# Designing an antibody against the CARD domain of Nucleolar protein 3

The target is the CARD domain of rat Nucleolar protein 3: MQERPSETIDRERKRLVETLQADSGLLLDALVARGVLTGPEYEALDALPDAERRVRRLLLLVQSKGEAACQELLRCAQQTVSMPDPAWDWQH

The starting binder is an antibody Fv: VH: EVQLVQSGAEVKKPGSSVKVSCKASGGSFRNYAHSWVRQAPGQGLEWMGGIFLLLGTINYAQKFQGRVTITADESTSTAYMELSSLRSEDTAVYYCARIDIEDGVIDSWGQGTLVTVSS VL: NFMLTQPHSVSESPGKTVTISCTRSSGKIGDVDVYWYQQRPGSAPTTVIYRDDKRPSGVPDRFSGSIDSSSNSASLTISGLKTEDEADYYCQSYLSVFRLAVFGGGTKLTVL

Structure prediction before any mutation:
Amino acid sequence: MQERPSETIDRERKRLVETLQADSGLLLDALVARGVLTGPEYEALDALPDAERRVRRLLLLVQSKGEAACQELLRCAQQTVSMPDPAWDWQH
Amino acid sequence: EVQLVQSGAEVKKPGSSVKVSCKASGGSFRNYAHSWVRQAPGQGLEWMGGIFLLLGTINYAQKFQGRVTITADESTSTAYMELSSLRSEDTAVYYCARIDIEDGVIDSWGQGTLVTVSS
Amino acid sequence: NFMLTQPHSVSESPGKTVTISCTRSSGKIGDVDVYWYQQRPGSAPTTVIYRDDKRPSGVPDRFSGSIDSSSNSASLTISGLKTEDEADYYCQSYLSVFRLAVFGGGTKLTVL
């Protein structure tokens, strides 16, 4: 039985925050391109000087948009991570 | 700073229910998770459940599933915990706690509500 | 699902250093954030460490947190012990911040 995308984000929050900081700009770009983030949302997140806070805010924002948005975040995260972690392959 | 003010102590009979309130002063109530933690006399802290209005989620510890109901009223910035079918072992101090969801830290605790269950 | 195990009590003299352990029963300690609370008798708990090793504003720097992957445990270390540090200490973590919290059993610290 598969976990919902929003629940996956909850369970993996520490790992997602740790691994996405270095690639947060690429992740934001991908999410805008796929229609998950609006222009104003992108700008507000990009303006944060702290990459850790940026990722934490991004995860909460995406969770507030629903399961489809969470699914897109998880997909984009797998595609943009510089150092893929085998544990991230929980959807395959 | 935010304060969490809980309702007063209660004395209850076995088999009855109790509803404890926790009013948060200031801040954006819906943007924080609120947890309930109890402590029986001489015992440790025990998580009961929590609510997070922004995400529309309510969760209960397995031990209390079916007996606890956690709700919130955003218009009054108040969280509630109701525990039913009370037993003597439910005698405890019940705390509400506010969780900063970006980092999971409890940044405020209520003063605690003593619930005594005795015949 | 997992448990957090703490020693029931520890004691040490003023000015010395004490370490309180918090061992995770299953799964890796490094996969979860660890929080530490101080509770004096008759009072609500207060947070002394969050996300493994960070101190809230107002907590003295003699309180520190650490993680040891080899023993699968977290530790709270209090240096320069003062009599005011005498309290119960709890570790806590989440399976999910919004789903499940787990508390350790608590450790009574006595300062002799």

HC and LC mark the binder's heavy and light chains, and numbering runs sequentially along each chain. All structures and binding effects here come from computation, not experiment.

The site is mostly helical and rich in positive charge. One stretch of the target presents Asp10, Arg11, Arg13 and Lys14; another presents Glu52, Arg53, Arg56 and Arg57, followed by the uncharged Leu60, Gln63 and Ser64. Each round is compared with the parent sequence, the best design so far.

## Round 1: LC Phe98Arg

LC Phe98, in CDR-L3, rests against target Leu60. Our model estimates that Phe98Arg does not change binding, so the parent sequence stays.

The arginine forms a salt bridge with target Glu7 but sits near target Arg4, and LC Asp33 loses its bridge to target Lys14. Gains and losses may cancel.

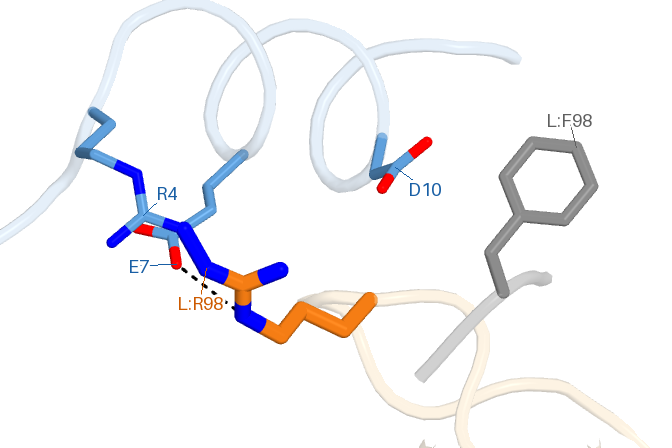
LC Phe98Arg near target Arg4, Glu7 and Asp10, with the old binder laid onto the new pose, the old side chain gray, the new one orange and target residues blue. These views use one predicted model apiece and draw its polar contacts as dashes; the description keeps to bonds found in a majority of the models.

## Round 2: LC Val97Ser/Arg99Lys

Neither LC Val97 nor LC Arg99, both in CDR-L3, has a steady target contact. The predicted effect of Val97Ser/Arg99Lys on binding is positive, and both substitutions are carried forward.

LC Ser97 hydrogen-bonds to target Arg13 and the backbone of target Asp10, while LC Lys99 forms a salt bridge with that aspartate. These polar links probably anchor the loop, though neither substitution can be credited alone.

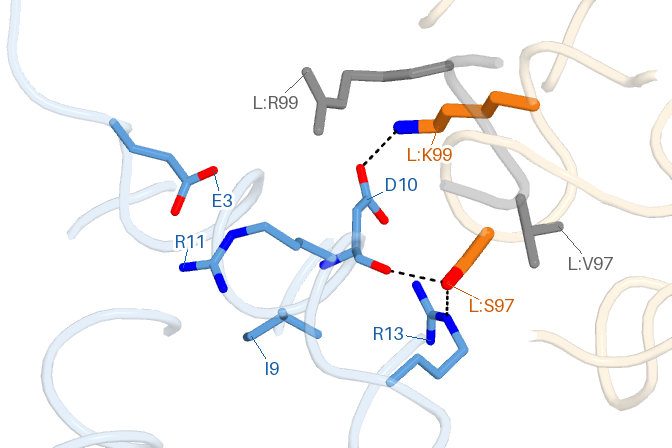
LC Val97Ser/Arg99Lys with target Glu3, Ile9, Asp10, Arg11 and Arg13.

## Round 3: LC Lys99Arg

LC Lys99, paired with target Asp10, returns to arginine. In this mutant, predicted binding is diminished, so lysine stays.

The salt bridge survives, but LC Ser97 loses its hydrogen bonds to target Asp10 and Arg13. In this parent sequence, the bulkier arginine may disturb its neighbour.

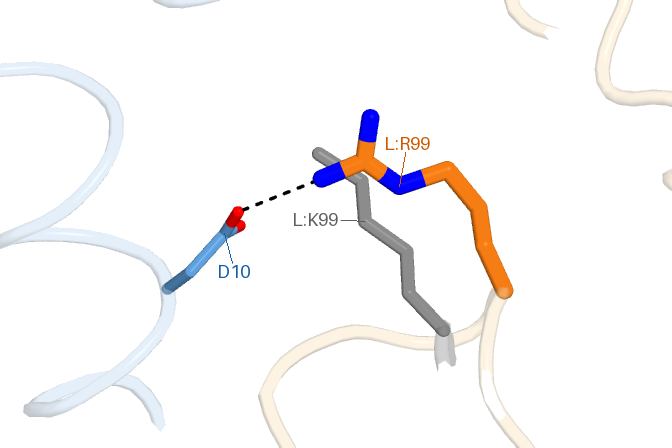
LC Lys99Arg beside target Asp10.

## Round 4: HC Glu102Tyr

HC Glu102, in CDR-H3, forms salt bridges with target Arg53 and Arg57 and a backbone hydrogen bond to target Arg56. Our model estimates that Glu102Tyr weakens binding, and it is dropped.

Tyrosine keeps the backbone bond and hydrogen-bonds to target Arg57, but an uncharged ring is probably a poor replacement for a carboxylate among arginines.

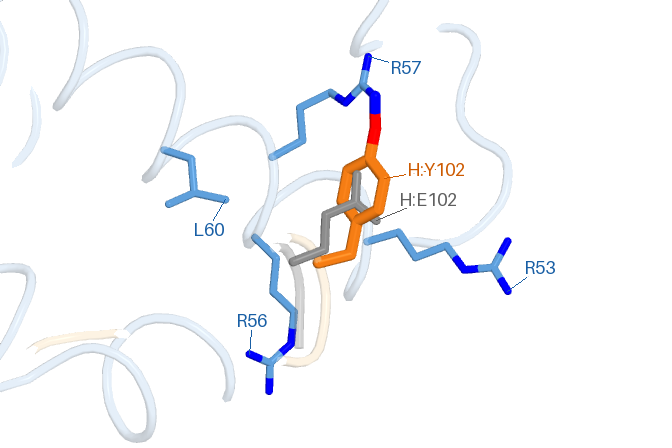
HC Glu102Tyr with target Arg53, Arg56, Arg57 and Leu60.

## Round 5: LC Asp52Ile/Ser97Gln

LC Asp52, in CDR-L2, pairs with target Lys14, and LC Ser97 hydrogen-bonds to target Asp10 and Arg13. The computed effect of Asp52Ile/Ser97Gln is negative, so neither is kept.

Isoleucine only grazes the lysine, and glutamine lies against target Arg13 without serine's hydrogen bonds. Either loss of polar contact could explain the result.

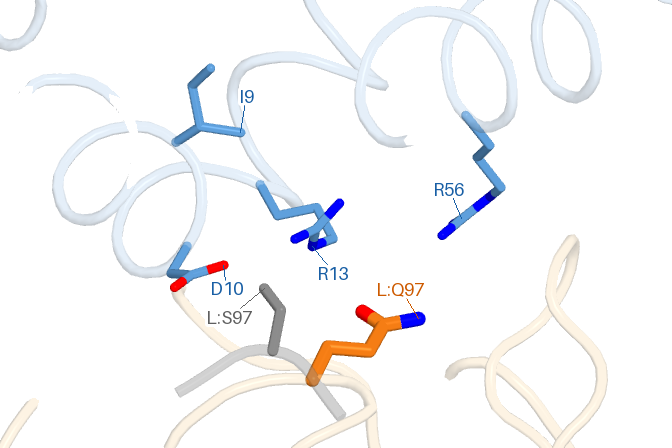
LC Ser97Gln with target Ile9, Asp10, Arg13 and Arg56.

## Round 6: LC Ser96Asn

LC Ser96, in CDR-L3, just brushes target Asp10. With Ser96Asn, predicted binding is diminished, and serine stays.

Asparagine makes only glancing contact with target Asp10 and Arg11. Elsewhere contacts shift both ways, with LC Arg51, for example, losing its packing against target Arg56. No clear cause emerges.

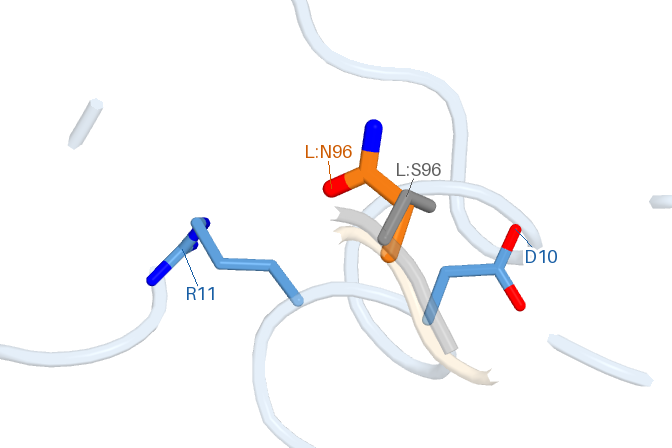
LC Ser96Asn beside target Asp10 and Arg11.

## Round 7: HC Ile101Met/LC Val32Phe

HC Ile101, in CDR-H3, touches target Leu60, and LC Val32, in CDR-L1, makes a backbone hydrogen bond to target Lys14. Our model estimates that Ile101Met/Val32Phe boosts binding, and both enter the parent sequence.

Methionine still meets the leucine, while phenylalanine skims target Arg11 and Lys14 without the backbone bond. These contacts do not explain the gain.

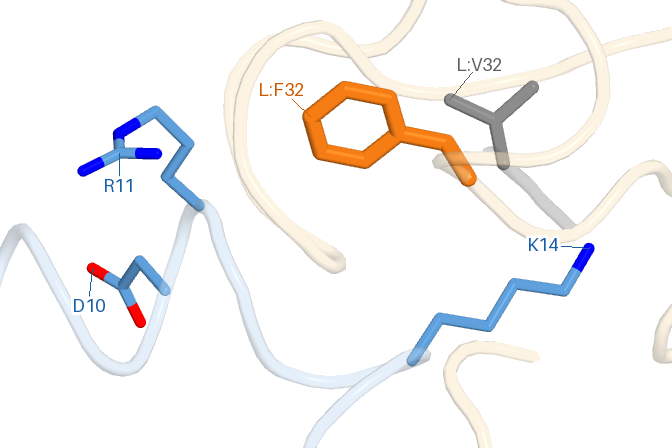
LC Val32Phe with target Asp10, Arg11 and Lys14.

## Round 8: HC Glu102Ser/LC Ser96Arg

HC Glu102 now bridges to target Arg57 and also contacts Arg56 and Leu60; LC Ser96 grazes target Asp10. The modelled effect of Glu102Ser/Ser96Arg is negative, and the pair is discarded.

Serine hydrogen-bonds to target Arg57, and the new arginine reaches target Glu3 and the Glu7 backbone. Losing the carboxylate is a plausible cost, as in round 4, although HC Asp100 picks up a bridge to target Arg57 and the LC substitution may also contribute.

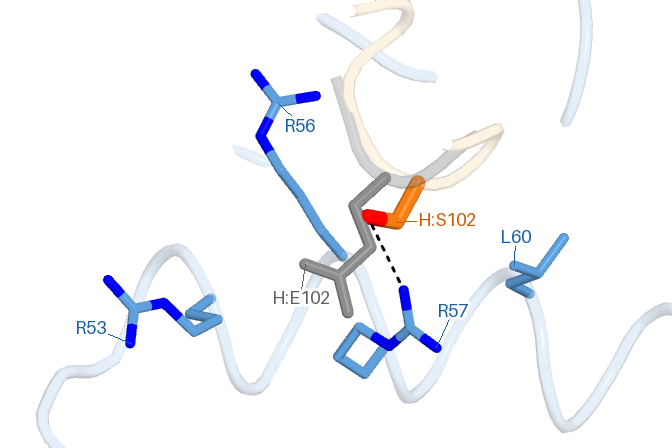
HC Glu102Ser with target Arg53, Arg56, Arg57 and Leu60.

## Round 9: LC Phe32Tyr

LC Phe32 lightly touches target Arg11 and Lys14. In the Phe32Tyr mutant, predicted binding is preserved, and phenylalanine stays.

Tyrosine makes the same faint contacts, so its hydroxyl apparently finds no useful partner.

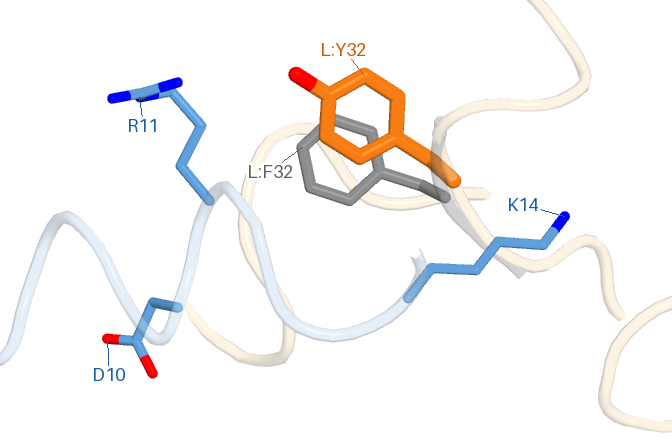
LC Phe32Tyr with target Asp10, Arg11 and Lys14.

## Round 10: HC Asp103Glu/LC Lys99Arg

HC Asp103, in CDR-H3, skims target Arg56, and LC Lys99 currently lacks a steady contact. Our model estimates that Asp103Glu/Lys99Arg leaves binding unchanged, so neither is adopted.

The glutamate finds no lasting partner, while the arginine bridges to target Asp10 and touches Glu7. Lost hydrogen bonds, from HC Glu102 to target Arg56 and LC Ser97 to target Arg13, may offset that gain.

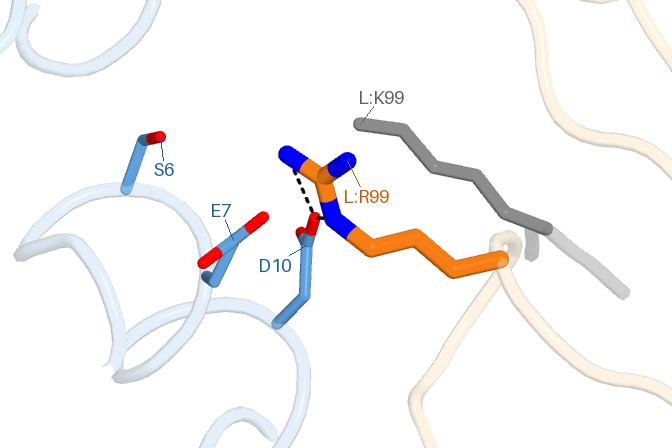
LC Lys99Arg with target Ser6, Glu7 and Asp10.

## Round 11: LC Arg51Glu

LC Arg51, in CDR-L2, pairs with target Glu52 while lying against the like-charged target Arg56. The predicted effect of Arg51Glu is negative, so arginine remains.

Glutamate bridges to target Arg53 and Arg56 but sits near target Glu52, and HC Glu102 loses its backbone bond to target Arg56. The reversal seems to trade one repulsion for another while unsettling the heavy chain's contacts.

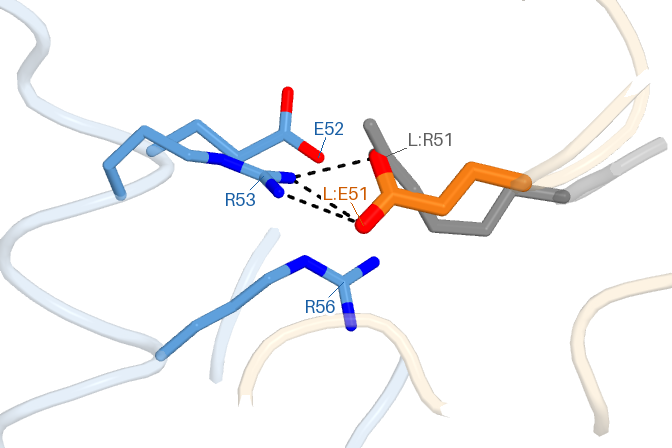
LC Arg51Glu with target Glu52, Arg53 and Arg56.

## Round 12: HC Gly104Glu/LC Asp33Tyr

HC Gly104, in CDR-H3, has no steady contact, while LC Asp33, in CDR-L1, bridges to target Lys14 and Arg56. With Gly104Glu/Asp33Tyr, predicted binding is enhanced, and both are carried forward.

The glutamate lies against target Arg13 and bridges to Arg56. Tyrosine rests on target Lys14 and Arg56, hydrogen-bonding to the latter. The pair may work because the heavy chain takes over a charge pairing while the ring adds contact surface.

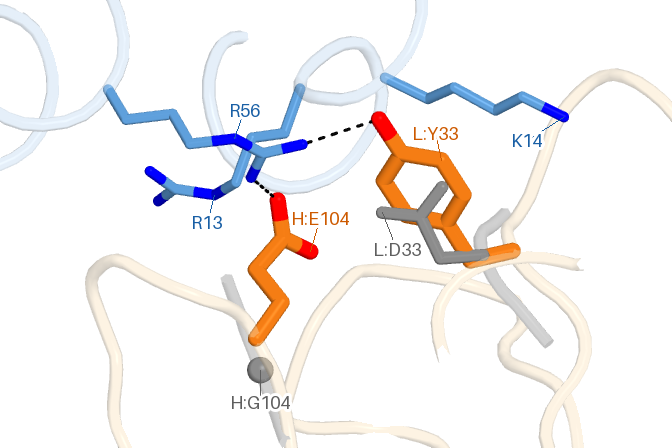
HC Gly104Glu/LC Asp33Tyr with target Arg13, Lys14 and Arg56.

## Round 13: LC Gly30Ser/Leu95Glu

LC Gly30, in CDR-L1, makes a backbone hydrogen bond to target Lys14, and LC Leu95, in CDR-L3, brushes target Arg11. Our model estimates that Gly30Ser/Leu95Glu does not alter binding, and the parent sequence stands.

Serine keeps the backbone bond and glutamate makes no steady contact. An added acid seems to offer little without a partner.

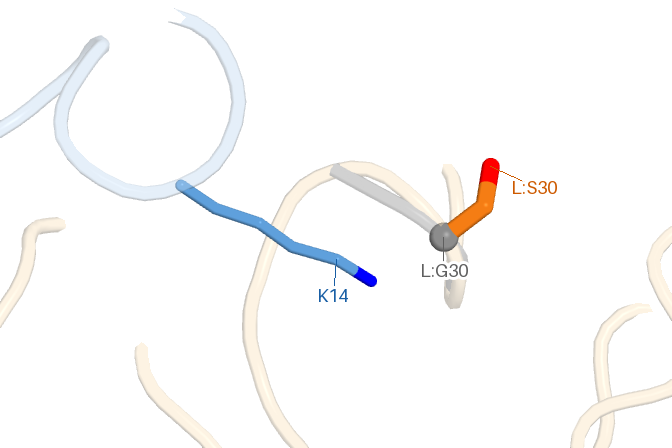
LC Gly30Ser beside target Lys14.

## Round 14: HC Leu55Gln

HC Leu55, in CDR-H2, leans on target Gln63. The computed effect of Leu55Gln is neutral, so leucine stays.

Glutamine keeps that contact and adds a hydrogen bond, which may be worth little more than the bonds to water it replaces.

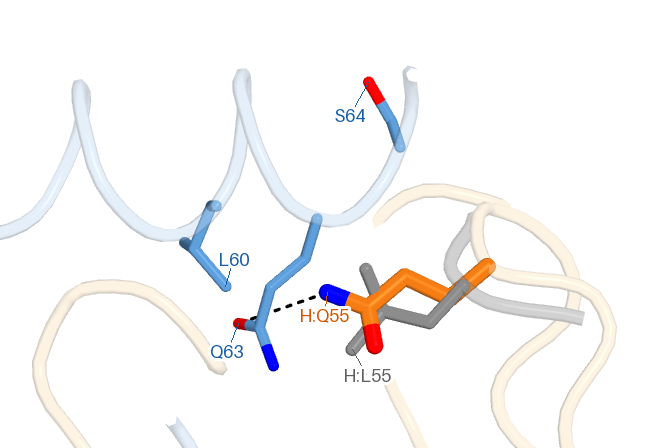
HC Leu55Gln with target Leu60, Gln63 and Ser64.

## Round 15: HC Phe52Ile/Leu55Ser

In CDR-H2, HC Phe52 grazes target Leu60 and HC Leu55 touches target Gln63. In the Phe52Ile/Leu55Ser mutant, modelled binding is preserved, and the parent sequence is unchanged.

Isoleucine just reaches target Asp10, and serine has no lasting contact, suggesting that these positions contribute little.

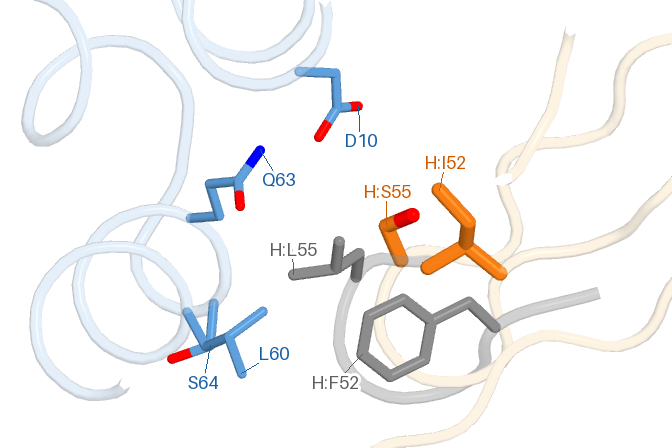
HC Phe52Ile/Leu55Ser with target Asp10, Leu60, Gln63 and Ser64.

## Round 16: HC Glu104Gly

HC Glu104 touches target Arg13 and bridges to target Arg56. Our model estimates that Glu104Gly diminishes binding, so glutamate stays.

Glycine loses these contacts, and LC Tyr33 loses its hydrogen bond to target Arg56. This reversion isolates the glutamate's value alongside the tyrosine, plausibly as an anchor for that arginine.

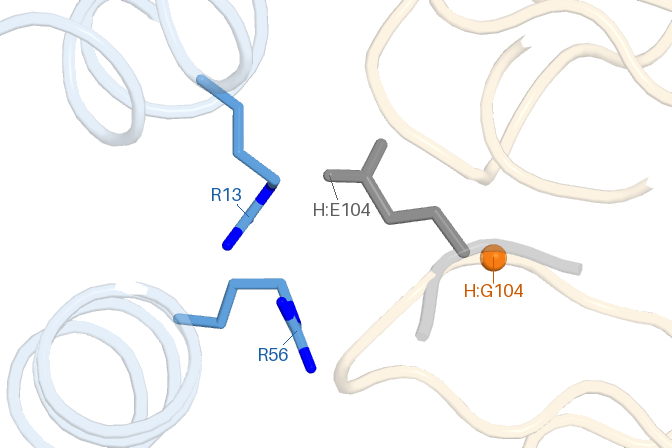
HC Glu104Gly with target Arg13 and Arg56.

## Round 17: LC Lys99Arg

LC Lys99 again pairs with target Asp10. The predicted effect of Lys99Arg is slightly positive, and it is kept.

Arginine retains the bridge and lies along target Glu7 and Asp10, despite nearby target Arg4. Unlike in rounds 3 and 10, LC Ser97 loses nothing, its hydrogen bond to target Arg13 having already gone in round 12. That may let the extra packing count.

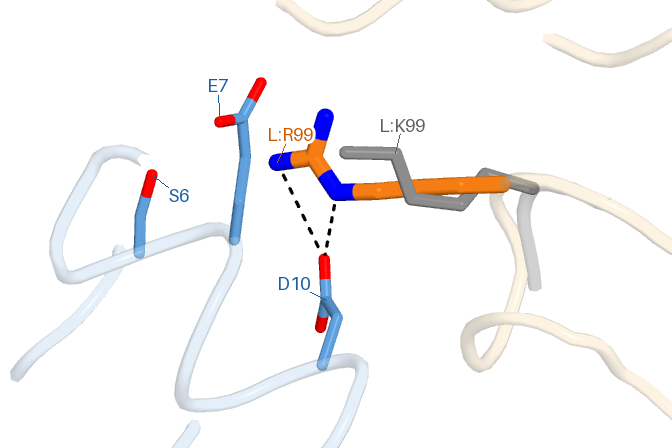
LC Lys99Arg with target Ser6, Glu7 and Asp10.

## Round 18: LC Gly30Tyr/Ser97Tyr

LC Gly30 bonds through its backbone to target Lys14; LC Ser97 hydrogen-bonds to the target Asp10 backbone and touches target Arg13. With Gly30Tyr/Ser97Tyr, predicted binding is preserved, and neither is adopted.

Both tyrosines keep the bonds made by the binder's backbone, although serine's side-chain bond is lost. Reliance on the backbone may explain why such large rings are tolerated.

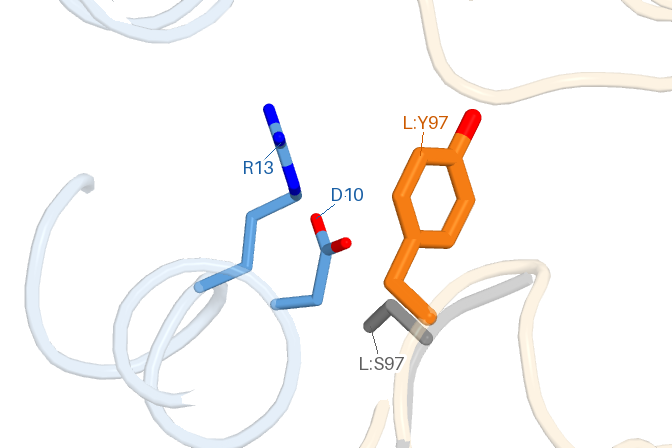
LC Ser97Tyr with target Asp10 and Arg13.

## The final design

The best design overall comes from round 17: VH: EVQLVQSGAEVKKPGSSVKVSCKASGGSFRNYAHSWVRQAPGQGLEWMGGIFLLLGTINYAQKFQGRVTITADESTSTAYMELSSLRSEDTAVYYCARIDMEDEVIDSWGQGTLVTVSS VL: NFMLTQPHSVSESPGKTVTISCTRSSGKIGDFYVYWYQQRPGSAPTTVIYRDDKRPSGVPDRFSGSIDSSSNSASLTISGLKTEDEADYYCQSYLSSFRLAVFGGGTKLTVL

It carries HC Ile101Met/Gly104Glu and LC Val32Phe/Asp33Tyr/Val97Ser, with LC position 99 back at its original arginine. It is predicted to bind far better than the start, and its interface is modelled with confidence.

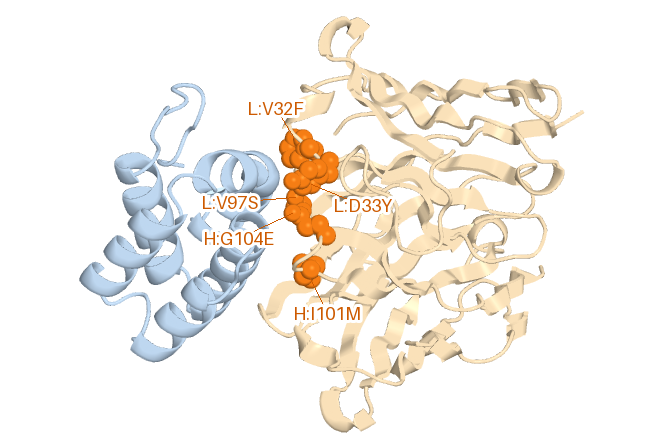
The whole final complex, with the target pale blue, the binder pale orange and side chains that differ from the start as orange spheres.

## What this target wants from a binder

The predictions favor acids placed directly against the target's basic residues, above all HC Glu102 at target Arg53 and Arg57, and HC Glu104 at target Arg56. The favored design also meets target Lys14 with LC Asp52 and Tyr33, and target Leu60 with the hydrophobic HC Met101, though these were never varied alone.

The target's acids call for basic partners: LC Arg51 at target Glu52, and lysine or arginine at LC 99, depending on context, at target Asp10. LC 30 and 97 supply backbone hydrogen bonds and accept tyrosine together. LC 32 takes either phenylalanine or tyrosine, and HC 52 and 55 tolerate smaller side chains.

The predictions disfavor removing the charge at HC 102 or 104, reversing it at LC 51, and combining LC Asp52Ile/Ser97Gln. They also favor leaving LC 96 as serine, since both variants with a larger residue there fare worse. A new salt bridge is best judged together with the neighbouring contacts it displaces.